# Side-chain swaps in a nanobody against a YkgJ family protein

The target, a YkgJ family cysteine cluster protein from Aminithiophilus ramosus (possibly one domain of it): MDGPKSDKPWWWTGLKFECLGCGRCCRGEPGAIWFTEEEERMLAARIASNLEEFRRRYVTGRYGRPSIVEKANGECRLLDGATGRCTVYGLRPLQCRLFPFWPSLLASPRAWMEESRRCPGMNQGKEHSGEEIAALL

The starting nanobody (VHH): QVQLVETGGGLVQAGGSLRLSCATSGFISYIDLVGWYRQAPGKERELVASILGRDGTSYADSVKGRFTISRDNAKNTISLEMNSLKPDDTAVYYCNIMSFGRYGGNNWGQGTQVTVSS

In silico complex, binder last:
């Protein structure tokens, strides 16, 4: 009989997070920032004259799907480097909206802890239950 | 690294159907790009179908209307339903998950053979 040990993930008891608007997660090497067709339409309407201009200025291919391009310095093209704020915060693609609850960061306590050194909003703020986190995945 | 195991391949006559399944060792998230690729002998691996997000499916022109990709995150599985199979669909089919983030990666299964006889 399974005792108190569970096959639940290490984060089942919950994790704290609140976004402090620091922009640090938009720096580094995410590899790809994919977006859906609906997200593309919303972004293009916000920051471009039309879809073709949006694709030309902001989009590159990553593994067969469109992705937001990076600046030469490796930062997300949509990060305002002077303020550290995302220029489209309310319209961020799903990956960005779900940060830090990514499979890669949730893979181990170590992965979570290492990212928390970069993101000051991790381990503080709202408690997200294991059930809430599982639903995001 | 996420481990991927494809099943469901085999020999089928033209016009037949197969359902491929890919079991994963880790959680599949809607931020992951998941897909099926295939490689015939002497050819490069090509994308067959992919899913991004909850409903962003994409298909190669050669399989549109015949193949359906799906995912079941609760079961950690990705499926490819293949109908109206043609000899040109003969290939090794690979499941693929591309996970975003510092600890993510490009993960491939070992493949499952699909052979369509005329």

The site on the target combined helical residues, including L94, Q95, L98, P103 to L106, E114 and E115, with loop residues such as W34, F35, Y63, W102 and the terminal L137. A strand contributed R65.

Every structure and every change in binding described here was computed, and none was measured. Numbering is sequential along each chain and follows no antibody scheme. Each round was compared with the working design, the best one up to that point.

## Round 1: F100Y

Tyrosine replaced F100 in CDR3. The starting nanobody could not be placed reliably on the target, so none of its residues had assignable contacts. The variant ranked about the same and was set aside. Adding a hydroxyl left the placement uncertain.

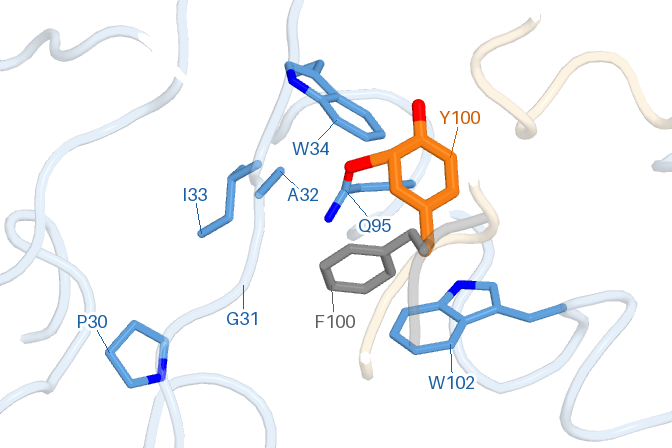
F100Y near target A32, W34, Q95 and W102, with the old side chain gray, the new one orange and target residues blue. Only one of the repeated predictions is pictured each time, with dashes for its possible hydrogen bonds; the text goes by what most predictions agree on, which may be fewer bonds.

## Round 2: S29M

S29 in CDR1, with no defined partner, became methionine. The predicted effect was negative, and serine stayed. Without a trustworthy complex, the contacts could not explain the cost of the longer side chain.

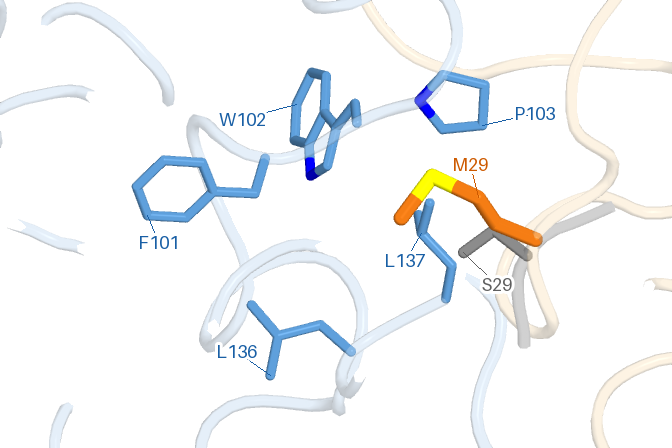
S29M with target W102, P103, L136 and L137.

## Round 3: S50N

In CDR2, S50, whose contacts were also unknown, became the larger polar asparagine. The ranking hardly moved, and the swap was dropped. The nanobody's position remained unresolved.

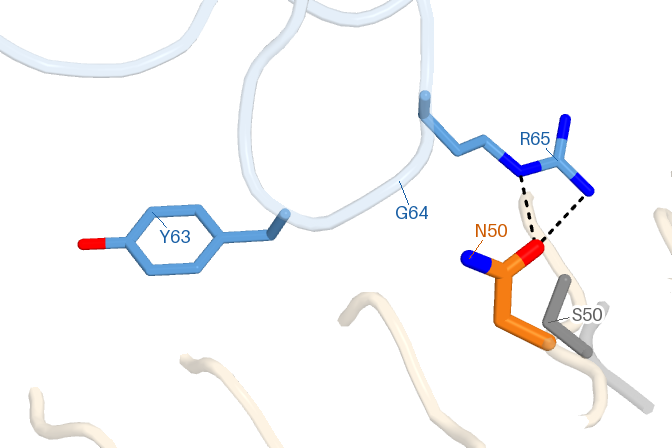
S50N beside target Y63, G64 and R65.

## Round 4: G56Y

Tyrosine replaced G56, another CDR2 residue without assigned contacts. This variant ranked lower and was discarded. Added bulk or lost backbone freedom might have been responsible, but there was no dependable pose to check.

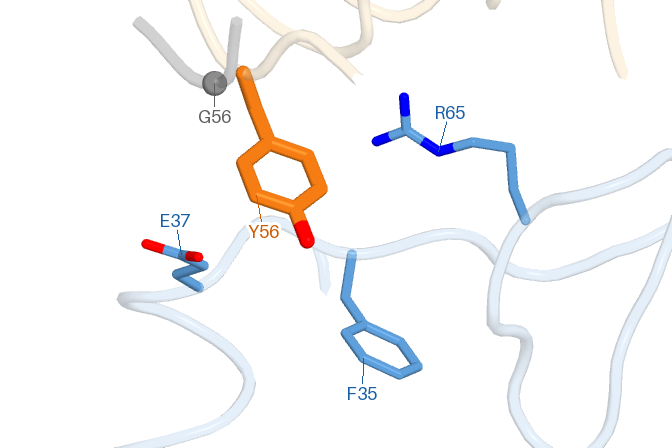
G56Y with target F35, E37 and R65.

## Round 5: M98G

Glycine removed the side chain of M98 in CDR3, whose partners were undefined. The predicted effect was neutral, so methionine remained. G98 only grazed target W34, which offered little to interpret.

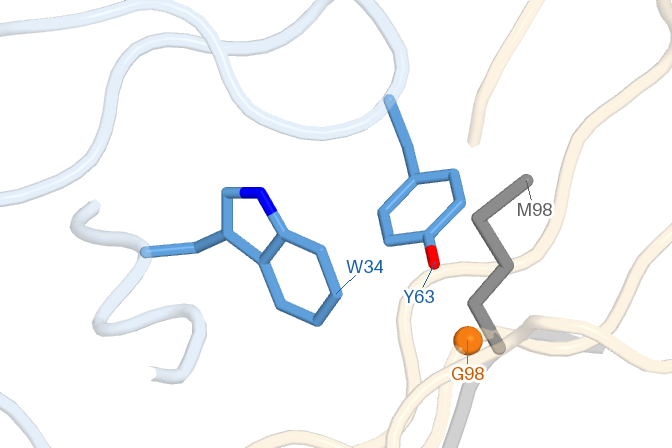
M98G near target W34 and Y63.

## Round 6: F100P

F100 in CDR3, still without a known partner, became proline. The variant ranked higher and became the working design. P100 rested against target W34 and Q95 in a complex that could now be placed. Proline restricts the backbone and its ring sits well on aromatic faces, so it may have helped settle this version of the loop.

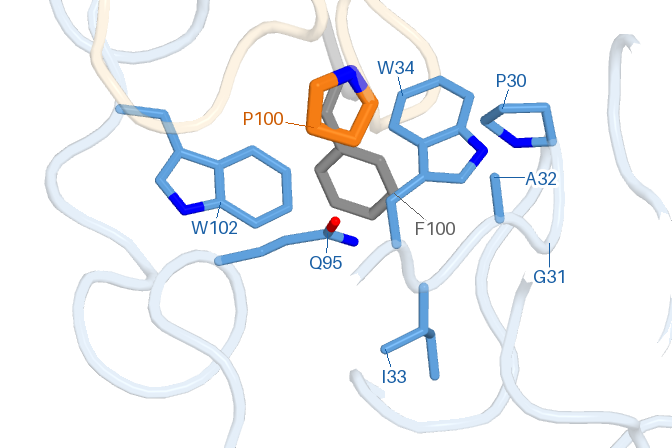
F100P among target A32, W34, Q95 and W102.

## Round 7: N106D

N106 in CDR3, which just brushed target Y63, became aspartate. The ranking was essentially unchanged, and the swap was not kept. D106 found no lasting partner. Elsewhere, the binder's G56 backbone gained a hydrogen bond to target R65, while binder I31 left target L98. Position 106 was probably too peripheral for the charge to matter.

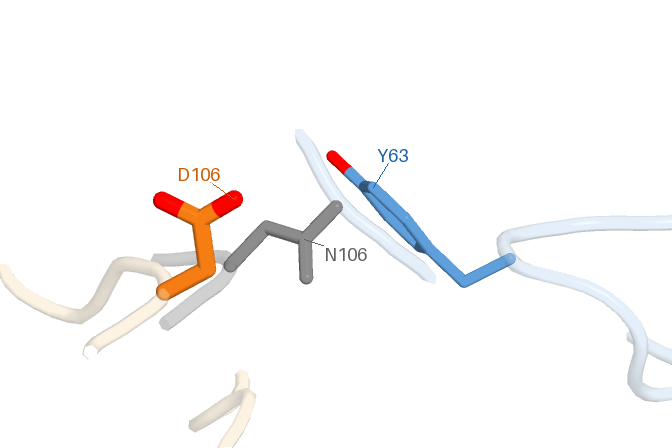
N106D beside target Y63.

## Round 8: S99R

Arginine replaced S99, a CDR3 residue with no consistent target contact. The predicted effect was positive, and S99R joined F100P in the working design. R99 lay against target P103, and the backbones of binder S50 and G56 gained hydrogen bonds to target R65. No salt bridge appeared, so arginine's reach may have counted for more than its charge.

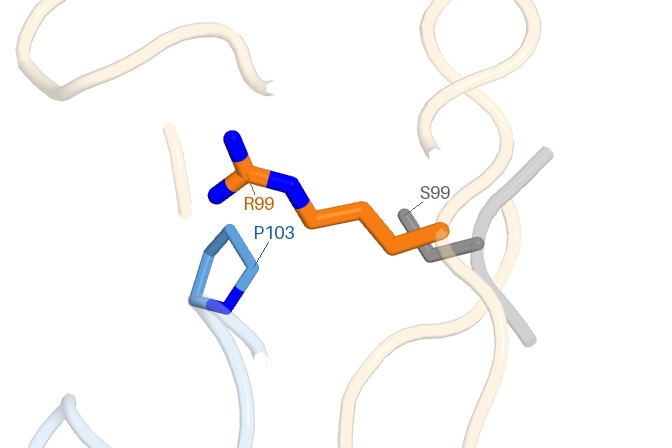
S99R next to target P103.

## Round 9: L52R

L52 in CDR2, which sat against target W34 and F35, became arginine. The variant ranked far lower, and leucine stayed. The complex could no longer be modelled with confidence. This working design may have depended on that hydrophobic contact, with too little support elsewhere to accommodate a charged replacement.

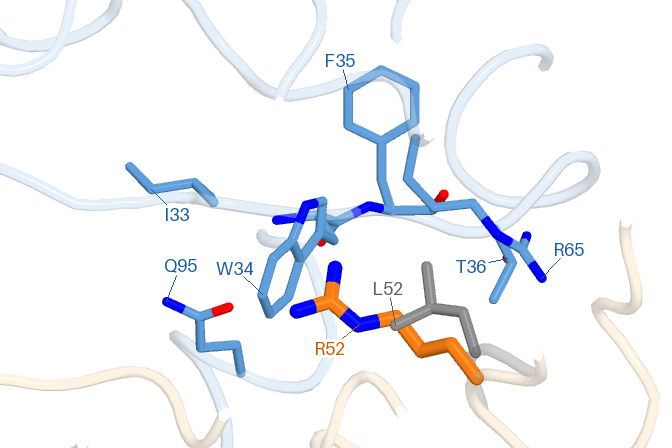
L52R laid onto the earlier design's pose, with target W34, F35, R65 and Q95.

## Round 10: P100Y

Tyrosine replaced P100 in CDR3, which at this stage touched target Q95. The two designs ranked about level, and proline was retained.

Y100 contacted target A32, W34, Q95 and W102, hydrogen-bonded to the A32 backbone, and used its own backbone to bond to target S104. At target R65, binder S58 gained packing while binder S50 lost its backbone bond. The richer contacts brought no predicted advantage. Perhaps tyrosine supplied through surface what proline supplied through rigidity, although it had not helped the starting sequence.

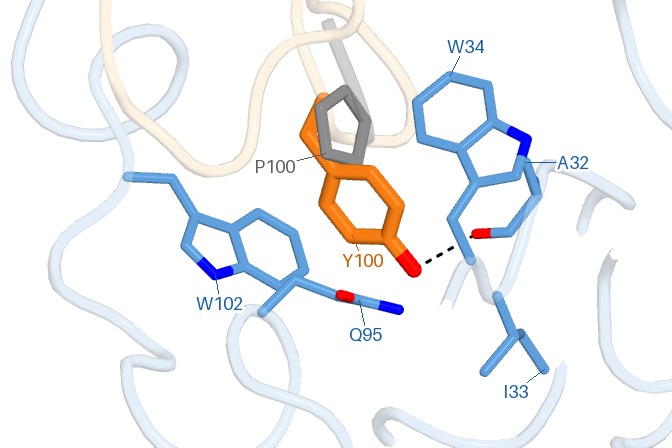
P100Y with target A32, W34, Q95 and W102.

## Round 11: I31P/Y103F

I31 in CDR1 became proline, and Y103 in CDR3 became phenylalanine. The isoleucine had contacted target L94, Q95, W102 and P103, while the tyrosine had leaned on target L105 and hydrogen-bonded to E114. The pair ranked higher, and both swaps were carried forward.

P31 packed against target Q95 and W102 and made a backbone hydrogen bond to W34. F103, lacking the hydroxyl, lay along target L105, E114 and E115. Binder Y30 gained contact with target W34 and L94, and binder S29 exchanged its contact with target P103 for a hydrogen bond to the L137 backbone. Proline may have reshaped CDR1 usefully, but neither swap was tested alone, so the credit belonged to the pair.

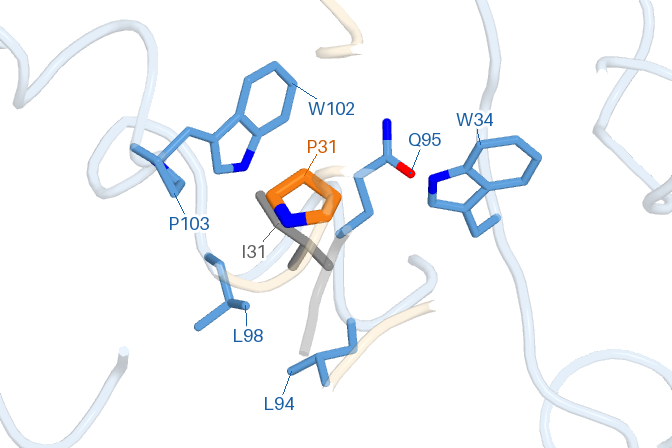
I31P among target W34, L94, Q95, L98, W102 and P103.

## Round 12: L52R

Arginine again replaced L52 in CDR2, which now contacted target W34 and R65. This time the predicted effect was negligible, and the working design stood.

R52 lay on target W34 and hydrogen-bonded to Q95. Binder R54 reached target L94, and binder P100 gained packing with target W102 and a backbone bond to S104. In exchange, binder Y30 and P31 lost their interactions with target W34. Since round 9 only I31P/Y103F had been added, so that pair probably steadied the interface enough to tolerate arginine.

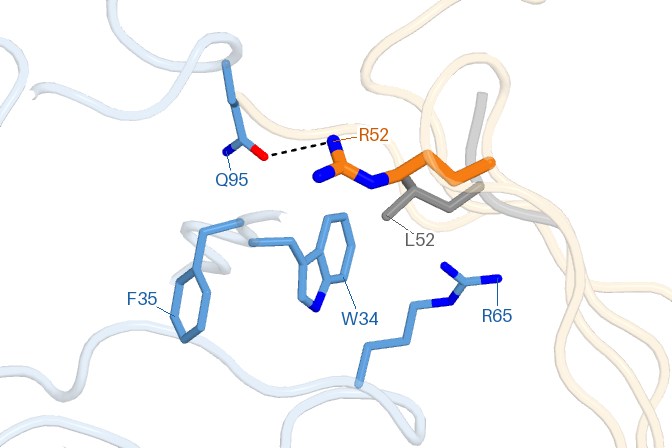
L52R with target W34, F35, R65 and Q95.

## Round 13: S29V/L52I

Valine replaced S29 in CDR1, which had hydrogen-bonded to the target's L137 backbone, and isoleucine replaced L52 in CDR2, which had touched target W34 and R65. The predicted effect was strongly negative, and neither was kept.

The nanobody shifted, with V29 on target P103 and I52 on target W34, F35, T36 and R65. Framework Y37 and L47 picked up the target's Y63 backbone and G64, respectively. Meanwhile binder F27 lost target L137, and binder Y30 and P31 lost their interactions with target W34. Disturbance of CDR1 was a plausible cause, though the two swaps could not be separated.

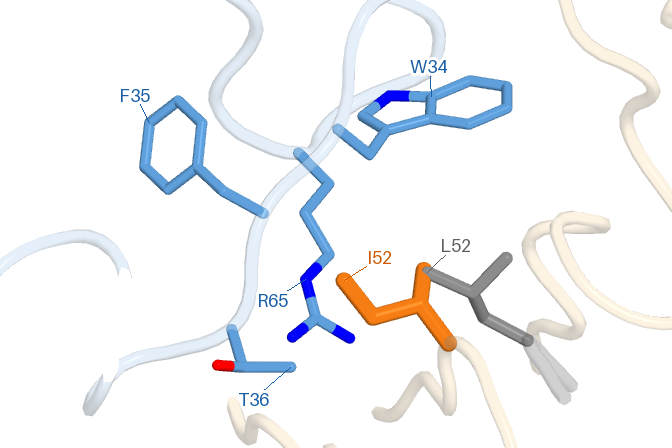
L52I beside target W34, F35, T36 and R65.

## Round 14: S29Y

S29, the CDR1 partner of the target's L137 backbone, became tyrosine. The design ranked far lower and was dropped. Y29 made only glancing contact with L137. Binder F27 lost that residue, and binder Y30 lost target W34 and Q95. New packing of binder P31 with target L98 and P103, and of binder L47 with target G64, did not compensate. Every variant with a larger residue at 29 had ranked lower, suggesting that the loop needed a small one there.

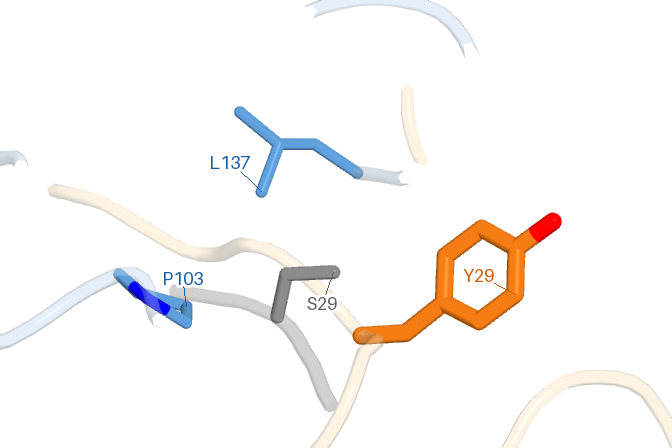
S29Y with target P103 and L137.

## Round 15: L52R/S58Y

In CDR2, arginine replaced L52, which rested on target W34 and R65, and tyrosine replaced S58, which skimmed R65. The ranking stayed about where it was, and neither swap was adopted.

R52 packed against target W34 and hydrogen-bonded to its backbone and to Q95, while Y58 scarcely reached target G64 and R65. Gains elsewhere, including binder R54 on target L94, again came with binder Y30 and P31 losing their hold on target W34. The resemblance to round 12 suggested that tyrosine added little.

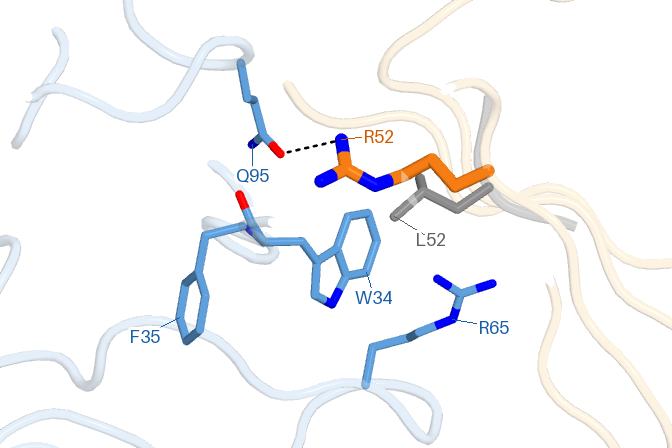
L52R near target W34, F35, R65 and Q95.

## Round 16: L52V

L52 in CDR2, still against target W34 and R65, was shortened to valine. The predicted effect was positive, and the swap entered the working design.

V52 kept both partners and added target F35. Binder F27 gained target L106, and binder S29 settled against target P103 and L137. Binder Y30 lost target W34 and Q95, and binder P31 lost its backbone bond to W34. A compact hydrophobic side chain may have let both loops seat better. The similar isoleucine had been tried only alongside S29V, so it offered no clean comparison.

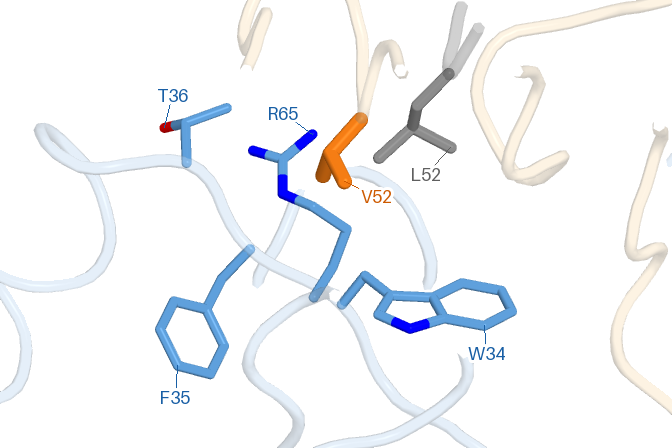
L52V with target W34, F35, T36 and R65.

## The design with I31P/L52V/S99R/F100P/Y103F

The best design overall came from round 16 and ranked far higher than the start, with a confidently predicted interface.

Its sequence: QVQLVETGGGLVQAGGSLRLSCATSGFISYPDLVGWYRQAPGKERELVASIVGRDGTSYADSVKGRFTISRDNAKNTISLEMNSLKPDDTAVYYCNIMRPGRFGGNNWGQGTQVTVSS

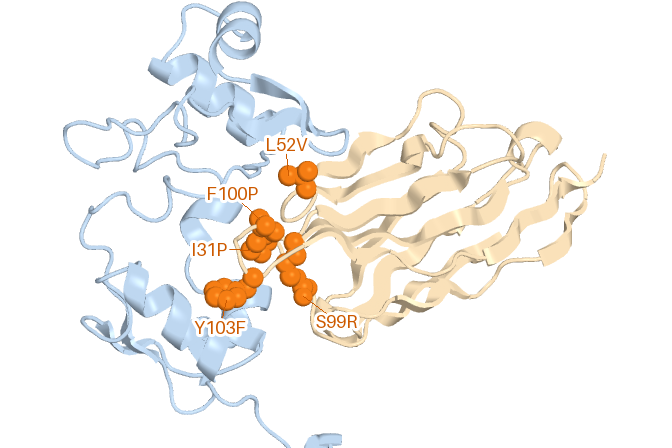
The whole final complex, with the target pale blue, the binder pale orange and side chains that differ from the start as orange spheres.

## What this target wants from a binder

The predictions favored a largely hydrophobic interface shared among all three loops. In CDR1, aromatic F27 and Y30, small S29 and rigid P31 covered target L94, L98, W102, P103, L106 and L137, while framework N73 hydrogen-bonded to the L137 backbone.

Target W34 was surrounded by nonpolar side chains from binder L33, V52, M98 and P100, with compact valine preferred at 52. Small CDR2 residues held target R65: S50 and the G56 backbone through hydrogen bonds, and S58 through packing.

In CDR3, the predictions favored a long arginine at 99 against target P103, and proline at 100, where tyrosine later did about as well. Phenylalanine at 103, favored together with P31, covered target L105, E114 and E115. Binder R102, never varied, bonded to the target's E114 backbone and formed a salt bridge with E115, though it sat near the like charge of target R118.

The predictions argued against enlarging binder S29, against tyrosine at 56 in the starting sequence, and against arginine at 52, which was neutral at best and very costly before I31P/Y103F. Extra contacts alone were a poor guide to predicted binding, because a gain in one loop often came with a loss in another.